A tyrosine projects from a helix of the target, a Fur family transcriptional regulator from Dyadobacter sp. 50-39, and with a nearby phenylalanine and tryptophan it gives the site a strongly aromatic character. An 81-residue helical minibinder was varied against this surface, and each mutant was compared with the running best. All structures and effects described here came from computation, and none was measured in the laboratory.

Target sequence: MIQMIPTEISRTPVNAAQSVLVGKLRAYCHANNLRRHPKREMIVETLQSLAQGATADHLWELIYQRGPKISFAGLYYSLNWLIAAGFVEKQGQGKQMTVYRARL

Starting binder sequence: DLAREMRRRVLGFIARNRESGDEARAGEAKRLLERLERIRAEKGLEALPSEEGVRALFAAIERGDDENAISHLKHLVREAQ

The two are predicted to dock like this:
């Protein structure tokens, strides 16, 4: 019988222009007369590539290594905006570790 | 004074975590506040905490987002160094 082995398809890096979620974010911004926000696009693209999501600190470190300097405060505000807009979900409450995941 | 308000809010956060039995988080918050204040005492006005960072810390504390409140404190220390 054929053995199911996870493929690398969902783990293959894609640039921001090819991310489905970035495309949806851009369409959302266009429809609502909002300017593009490259940092928010990078956040959703990064989270889309992480099957188990990330803590805010882990996400900050991944984005910081890629180039644009982002403050942790700025990341925190962007995550809250993305949650309110429906692109990111938050798991964990209060005293538990908070993990952020892309809402696909 | 933003620094005095930050101290007041962080002391409240420490107390809240002790009351709920999270001594590890309360201790870490205490160490981070003390380190931040020590750096500010050494550097004076050049080590003033960023308003954006302090306001984000307040938001995390108010929302009960305790792990991210610690992360905000860590980043405030990082910025002050």
């Amino acid at each position: 019988m054929i053995q199911m082995i996870p493929t690398e398809i969902s783990r293959t890096p894609v640039n921001a222009a090819q991310s489905v979620l970035v495309g949806k974010l851009r369409a959302y911004c266009h429809a609502n007369n909002l300017r593009r926000h490259p940092k928010r696009e990078m956040i959703v693209e990064t989270l889309q590539s992480l099957a188990q999501g990330a803590t805010a600190d882990h996400l900050w470190e991944l984005i910081y290594q890629r180039g644009p300097k982002i403050s942790f405060a700025g990341l925190y505000y962007s995550l809250n905006w993305l949650i309110a807009a429906g692109f990111v979900e938050k798991q964990g409450q209060g005293k538990q570790m908070t993990v952020y995941r892309a809402r696909l | 004074d933003l620094a005095r308000e930050m101290r007041r809010r962080v002391l409240g956060f420490i107390a809240r975590n002790r009351e709920s039995g999270d001594e590890a988080r309360a201790g870490e918050a205490k160490r981070l506040l003390e380190r931040l204040e020590r750096i500010r005492a050494e550097k004076g006005l050049e080590a003033l905490p960023s308003e954006e960072g302090v306001r984000a810390l307040f938001a995390a504390i108010e929302r009960g987002d305790d792990e991210n409140a610690i992360s905000h404190l860590k980043h405030l220390v990082r910025e002050a160094q």

In the starting model, the binder's third helix lay against target Ala73, Tyr76 and Tyr77, while its fourth helix covered target Asp57, Trp60 and Phe72. The loop between the two helices reached target Tyr76 and Lys90. All substitutions below refer to the binder.

## Mutant 1

E52K + S71I ranked far lower than the starting design. Binder Glu52 had hydrogen-bonded to target Ser71 and rested on Ala73, while the binder's own Ser71, in the fourth helix, had bonded to target Asp57 beside Phe72. The pair reversed a charge and replaced a hydroxyl with a branched hydrocarbon. No reliable pose emerged, so the damage could not be traced to either change.

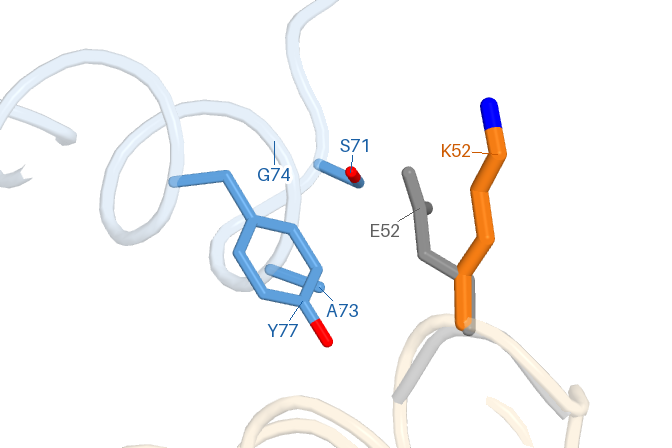
E52K laid onto the earlier pose near target Ser71, Ala73 and Tyr77, with the old side chain gray, the new one orange and target residues blue. In every panel, a dashed line is a polar contact in that particular model; the description keeps to bonds found in a majority of the models.

## Mutant 2

D65E was predicted to boost binding greatly and became the running best. Asp65, in the binder loop, had formed a hydrogen bond with target Tyr76 and a salt bridge with Lys90. Glutamate kept both and also packed against the tyrosine, although binder Ala60 drew back from that ring. The extra methylene probably supplied nonpolar contact while leaving the carboxylate within reach of its partners.

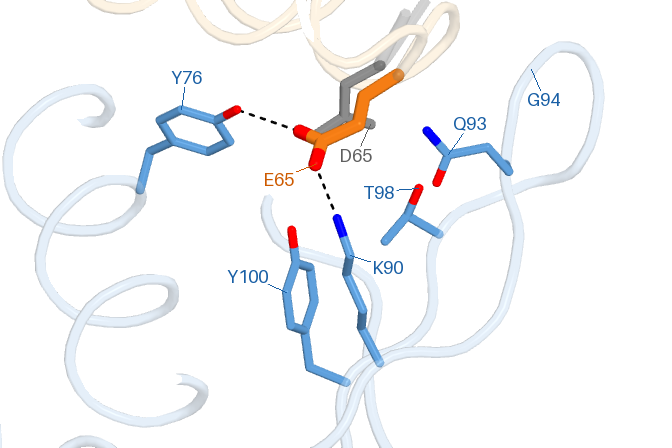
D65E among target Tyr76, Lys90 and Tyr100.

## Mutant 3

Predicted affinity was lower for A59E + H72F. In the binder's third helix, Ala59 had only grazed target Tyr76, whereas glutamate packed against it. In the fourth, phenylalanine kept the contacts of His72 with target Phe72 and Tyr76 and added Ala73. These additional contacts offered no explanation for the decline.

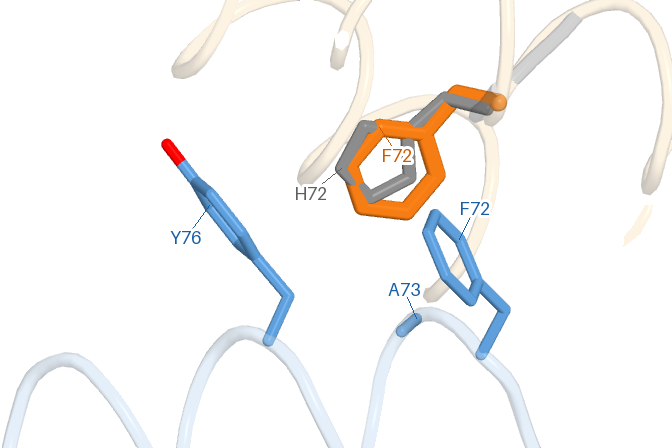
H72F beside target Phe72, Ala73 and Tyr76.

## Mutant 4

E67L + S71Q was predicted to destabilize the complex severely. Binder Glu67, early in the fourth helix, had lain against target Met97, and leucine extended this contact to Gln96. Binder Gln71 touched target Asp57 and Phe72 without reproducing the serine's hydrogen bond, and binder Asn68 lost its bond to target Tyr100. The longer glutamine may have displaced the helix, but its effect was not separable from that of the leucine.

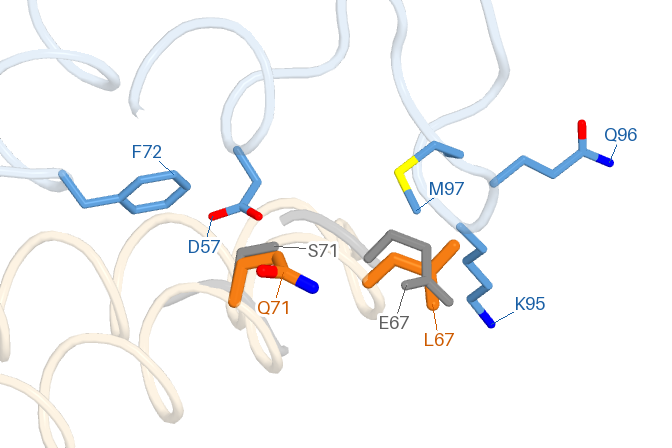
E67L + S71Q with target Asp57, Phe72, Gln96 and Met97.

## Mutant 5

With A56Y + H75M, predicted affinity was much lower. Binder Ala56 had nestled against target Ala73 and Tyr77, its backbone bonded to the latter, whereas tyrosine lay on target Phe72, Ala73 and Tyr76. Binder Met75 spread beyond the contacts of His75 with target Trp60 and Phe72 but gave up the hydrogen bond to Asp57.

The pose shifted, bringing binder Asp22 into a salt bridge with target Lys95. Binder Glu52 lost its bond to target Ser71, and Glu65 lost both its bond and its packing with target Tyr76. Making room for the new side chains apparently cost the binder its established fit.

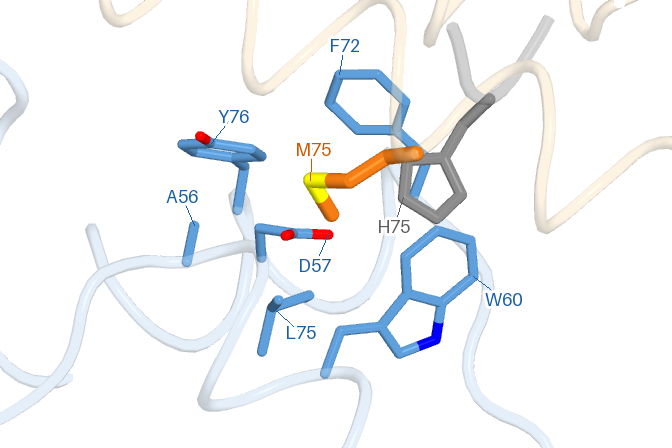
H75M near target Asp57, Trp60, Phe72 and Tyr76.

## Mutant 6

A56V + E79A ranked far lower and yielded no dependable pose. Binder Glu79, near the end of the fourth helix, had scarcely reached target Ser71, while Ala56 sat directly on target Ala73 and Tyr77. Crowding by the branched valine was therefore the likelier cause, though it was not tested alone.

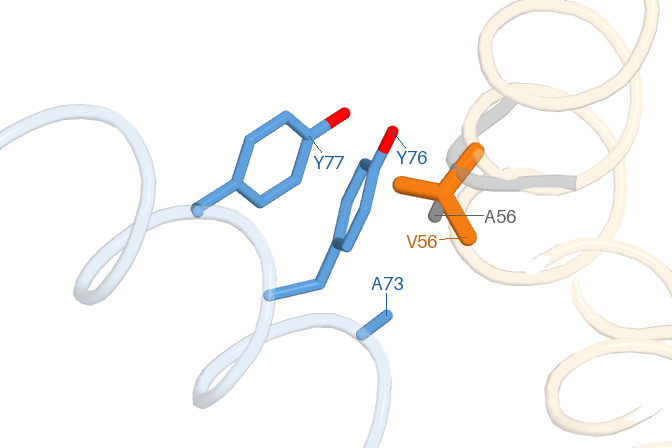
A56V facing target Ala73, Tyr76 and Tyr77.

## Mutant 7

A60I + S71A was predicted to diminish binding sharply. Isoleucine in the third helix pressed on target Tyr76, which Ala60 had only brushed. Binder Ala71 stayed on target Phe72 but could not bond to Asp57 as serine had. Binder His72 also moved from target Tyr76 toward Ala73, and Glu52 lost its bond to target Ser71. Either the bulk or the missing hydroxyl could have unsettled these neighbors.

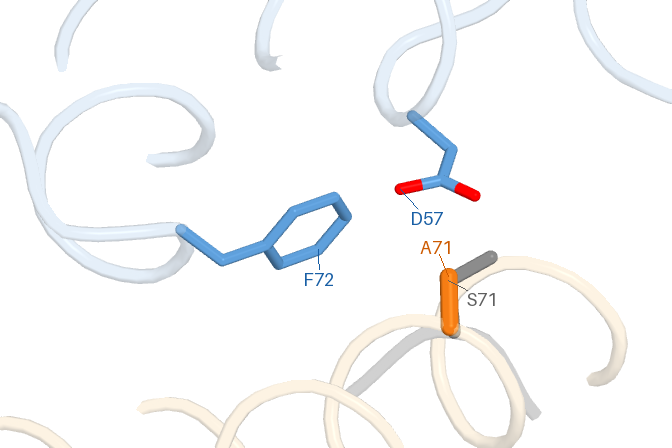
S71A beside target Asp57 and Phe72.

## Mutant 8

A60T alone ranked lower than the running best. Threonine made firmer contact with target Tyr76 than alanine had, and hydrogen bonds appeared from binder Ser20 to target Lys95 and from binder Arg63 to target Tyr76. The contacts thus did not account for the result. A β-branched residue may have fitted this helical position poorly, which would also be consistent with the isoleucine mutant.

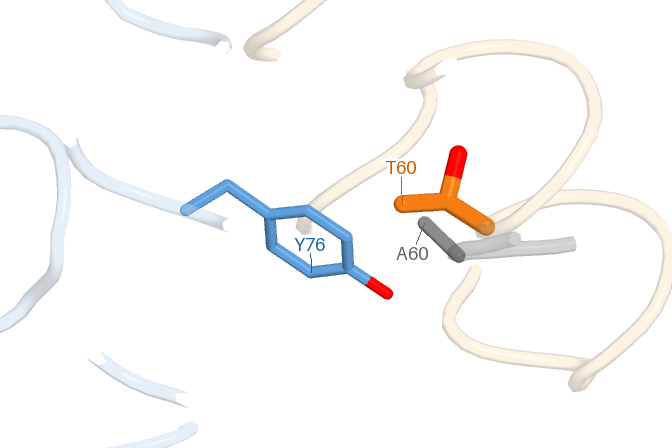
A60T against target Tyr76.

## Mutant 9

For H72F by itself, predicted affinity was much lower. As before, the new ring retained the histidine's packing on target Phe72 and Tyr76 and reached Ala73. Phenylalanine might seem a natural partner for aromatic residues, but it is larger than histidine and lacks its polar nitrogens. Which difference mattered in this background was not evident from the contacts.

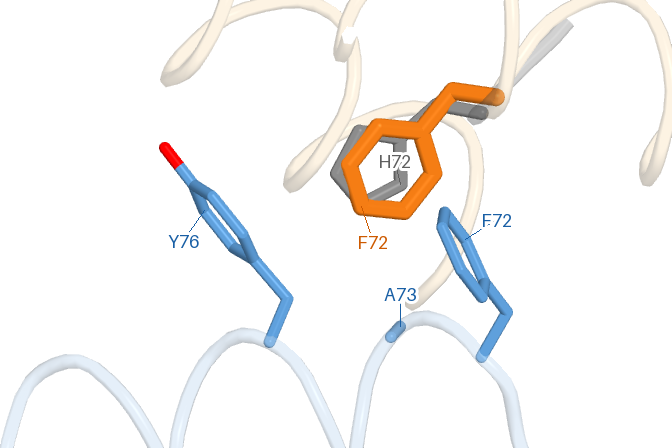
H72F with target Phe72, Ala73 and Tyr76.

## Mutant 10

R25K + R78K left predicted affinity essentially unchanged, and the running best was retained. Arg25, in the binder's second helix, by now only skimmed target Gly94 and Lys95, and lysine remained similarly marginal. Binder Lys78 largely gave up the packing of Arg78 on target Trp60. Both substitutions conserved charge, and these peripheral contacts appeared to contribute little.

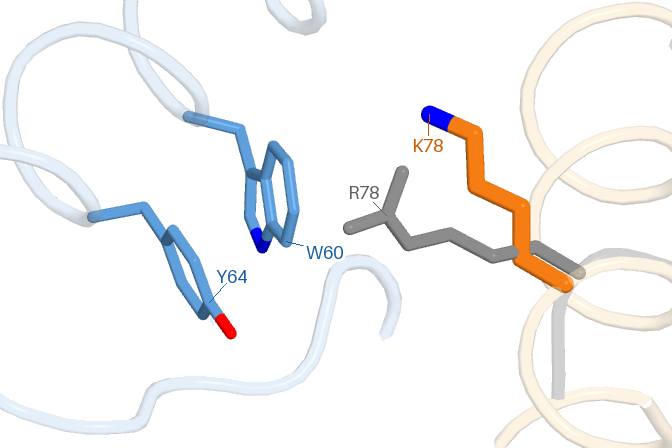
R78K near target Trp60 and Tyr64.

## Mutant 11

S20R + E52D ranked about level with the running best and was not adopted. In the binder's first helix, arginine lost the backbone hydrogen bond that Ser20 had made to target Lys95. The shorter binder Asp52 no longer bonded to target Ser71 and drew away from Ala73 and Tyr77. The lost bonds were either dispensable or offset, perhaps by a new one between binder Arg63 and target Tyr76.

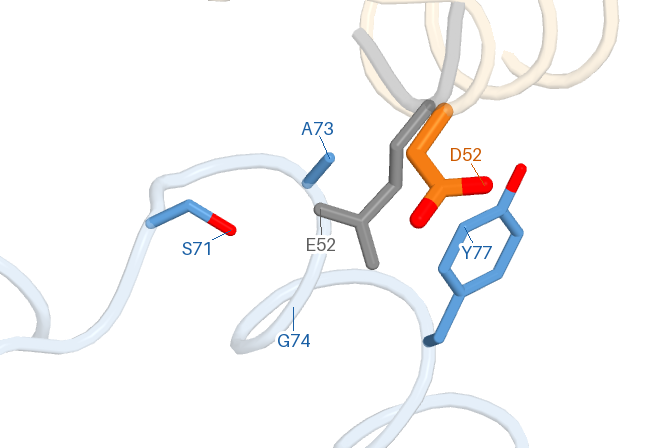
E52D near target Ser71, Ala73 and Tyr77.

## Mutant 12

E52F + A60Q was predicted to destabilize the complex greatly. Phenylalanine replaced the acid that had bonded to target Ser71 and lain on Ala73 and Tyr77, while glutamine enlarged the small residue facing target Tyr76. Added bulk at both ends of the third helix may have prevented it from seating, but without a credible pose this remained conjecture.

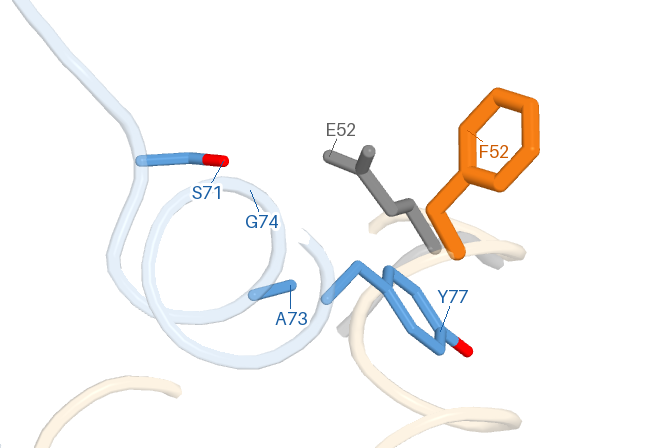
E52F laid onto the earlier pose beside target Ser71, Ala73 and Tyr77.

## Mutant 13

Predicted affinity was higher for E67D + S71A, which became the running best and was carried forward together with D65E. Binder Glu67 had only packed on target Met97. Aspartate kept that contact, packed on target Thr98 and hydrogen-bonded to both its side chain and its backbone. Binder Ala71 exchanged the serine's bond to target Asp57 for simple packing and remained on Phe72.

The shorter acid probably placed its carboxylate at a better distance from target Thr98, although the pair was not separated. The hydroxyl at binder position 71 was evidently not essential, which made A60I the stronger suspect in mutant 7.

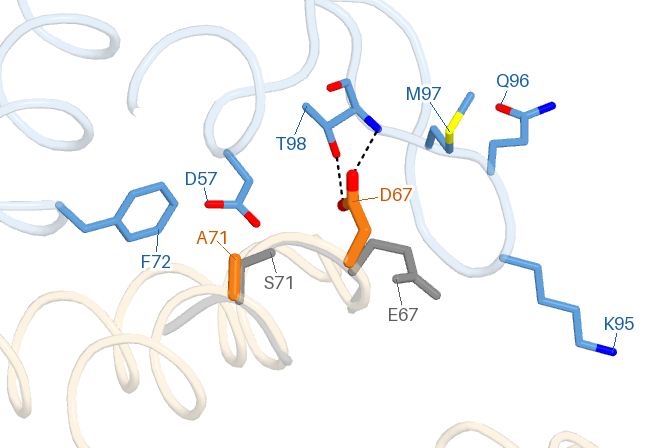
E67D + S71A with target Asp57, Phe72, Met97 and Thr98.

## Mutant 14

A56I + E65Q ranked far lower, and no trustworthy pose was obtained. Isoleucine introduced branching where binder Ala56 had fitted closely against target Ala73 and Tyr77. Glutamine preserved the length of binder Glu65 but removed the charge needed for its salt bridge with target Lys90. Either change could plausibly have sufficed.

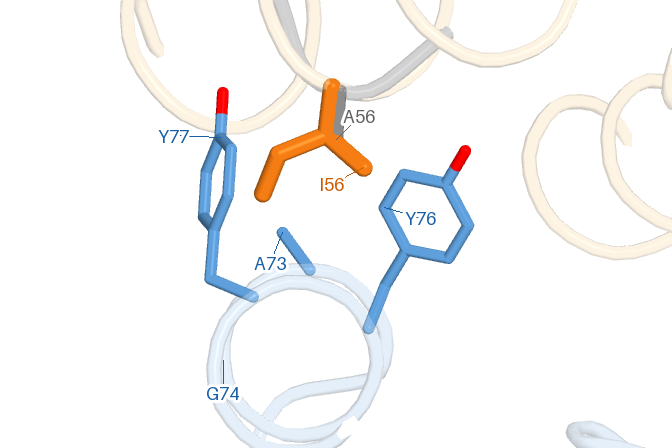
A56I laid onto the earlier pose among target Ala73, Tyr76 and Tyr77.

## Mutant 15

N68T + H72F had no appreciable effect on predicted binding and was set aside. Binder Thr68 stayed on target Tyr76 but lost the asparagine's hydrogen bond to Tyr100, and the new phenylalanine again added target Ala73 to the histidine's contacts. Elsewhere, binder Arg25 and Arg63 gained bonds to the target Gly94 backbone and Tyr76, respectively, while Asp67 and Arg78 lost packing on target Thr98 and Trp60.

The cost of H72F therefore seemed to depend on its surroundings. Either the neighboring threonine or the substitutions adopted in mutant 13 may have accommodated the ring.

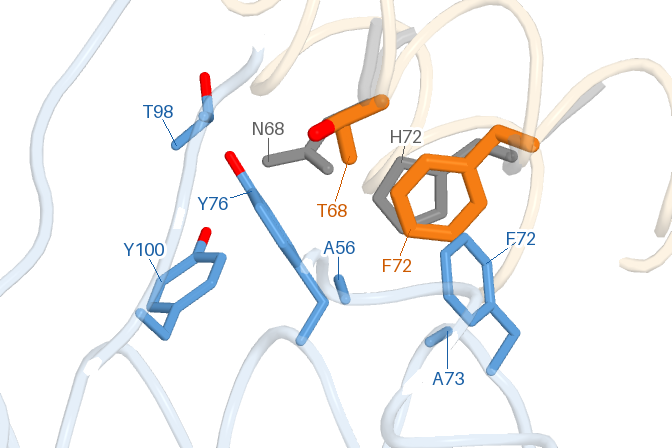
N68T + H72F near target Phe72, Ala73, Tyr76 and Tyr100.

## Mutant 16

A59E alone ranked about the same as the running best and was not kept. Where alanine had hardly met target Tyr76, glutamate packed on the ring and hydrogen-bonded to target Asn80. The cost of desolvating and ordering a flexible acid may have cancelled these gains. The result also pointed to H72F as the likelier liability in mutant 3.

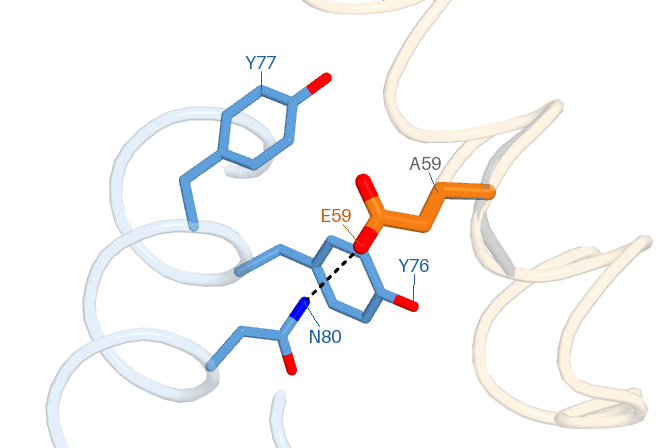
A59E beside target Tyr76, Tyr77 and Asn80.

## Mutant 17

E37L + D67E was predicted to diminish binding substantially. Position 37, in the binder's second helix, made no persistent target contact as either residue. Restoring binder Glu67 removed the packing and hydrogen bonds with target Thr98, leaving only Met97. Binder Glu52 and Ala71 also lost packing on target Tyr77 and Asp57, respectively. This supported Asp67 as the source of the gain in mutant 13, although an indirect effect of the leucine could not be excluded.

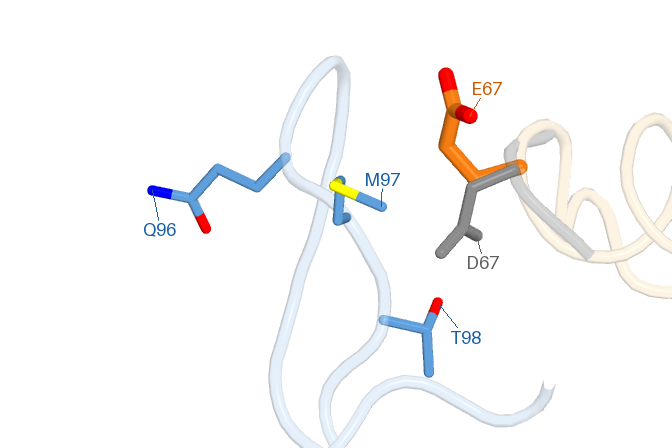
D67E next to target Gln96, Met97 and Thr98.

## Mutant 18

With G53S, predicted affinity hardly moved, and the running best stood. Serine, like glycine, made only glancing contact with target Ala73 from the third helix. Binder Arg63 gained a backbone bond to target Gln93, while Glu52 lost its bond to target Ser71, again suggesting that the latter was dispensable.

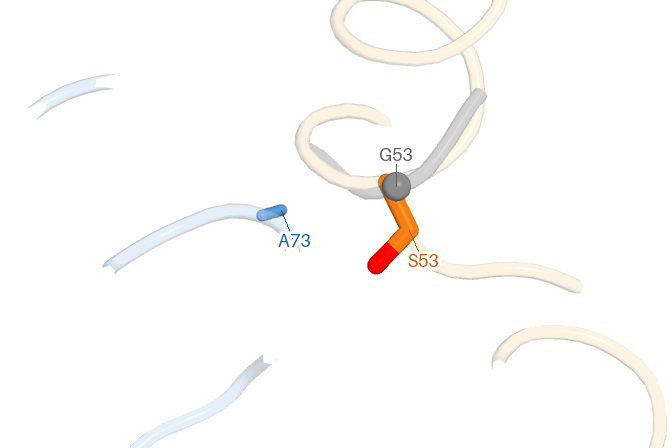
G53S near target Ala73.

## Mutant 19

A60R + E65F ranked far lower, with no convincing pose. Arginine placed a long cation where binder Ala60 had faced target Tyr76. Phenylalanine could provide neither the hydrogen bond of binder Glu65 to that tyrosine nor its salt bridge to target Lys90. Both changes were plausible liabilities, and their shares could not be resolved.

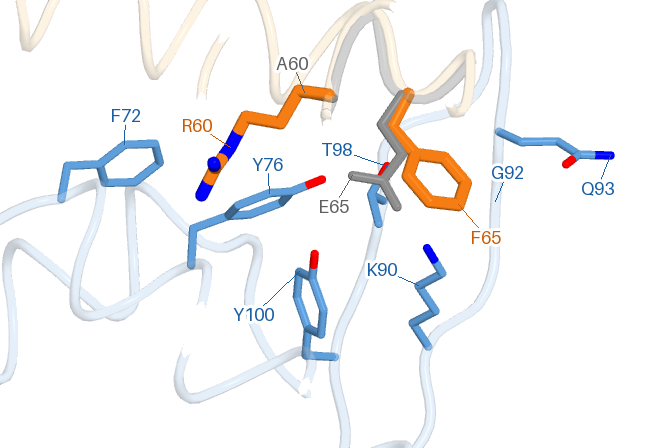
A60R + E65F laid onto the earlier pose near target Phe72, Tyr76, Lys90 and Tyr100.

## Requirements of the site

The best design overall was mutant 13, which carried D65E + E67D + S71A. It ranked far higher than the starting design, and its interface was predicted with confidence.

Final binder sequence: DLAREMRRRVLGFIARNRESGDEARAGEAKRLLERLERIRAEKGLEALPSEEGVRALFAAIERGEDDNAIAHLKHLVREAQ

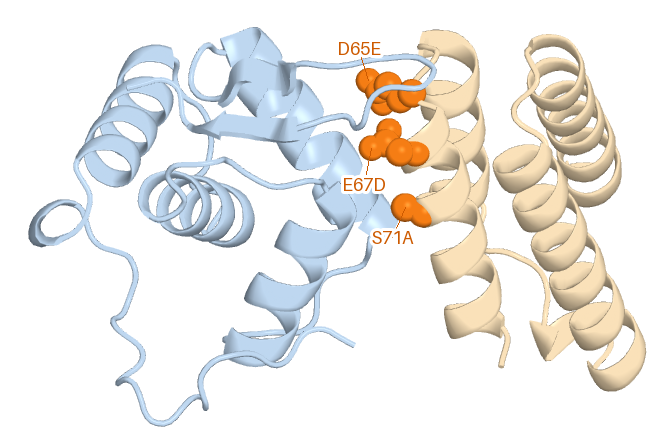
The final complex, with the target pale blue, the binder pale orange and side chains that differ from the start shown as orange spheres.

Above all, the predictions favored acids of the appropriate length. Glutamate at binder position 65 lay on target Tyr76 while bonding to it and pairing with Lys90, and it was the only improvement isolated by a single substitution. At binder position 67, the evidence from paired substitutions favored the shorter aspartate, which engaged target Thr98.

Small residues were favored where the binder helices approached the target: alanine at 56 against target Ala73 and Tyr77, alanine at 60 facing target Tyr76, and alanine or serine at 71 beside target Asp57 and Phe72. Binder His72 and His75 covered the aromatic surface, with His75 also bonding to target Asp57, and no mutant replacing either ranked higher. Binder positions 20, 25, 53, 59 and 78 tolerated the changes tried, as did position 52 with a shorter acid and position 68 with threonine in the presence of H72F.

The predictions argued against larger or branched side chains at binder positions 56, 60 and 71, against removing the charge at 65, and against lysine or phenylalanine at 52, although most of these changes were tested only in pairs. Extra contact with the aromatic surface was not enough to raise predicted affinity. The models instead favored a close helical fit, with carboxylates positioned to reach target Tyr76, Lys90 and Thr98.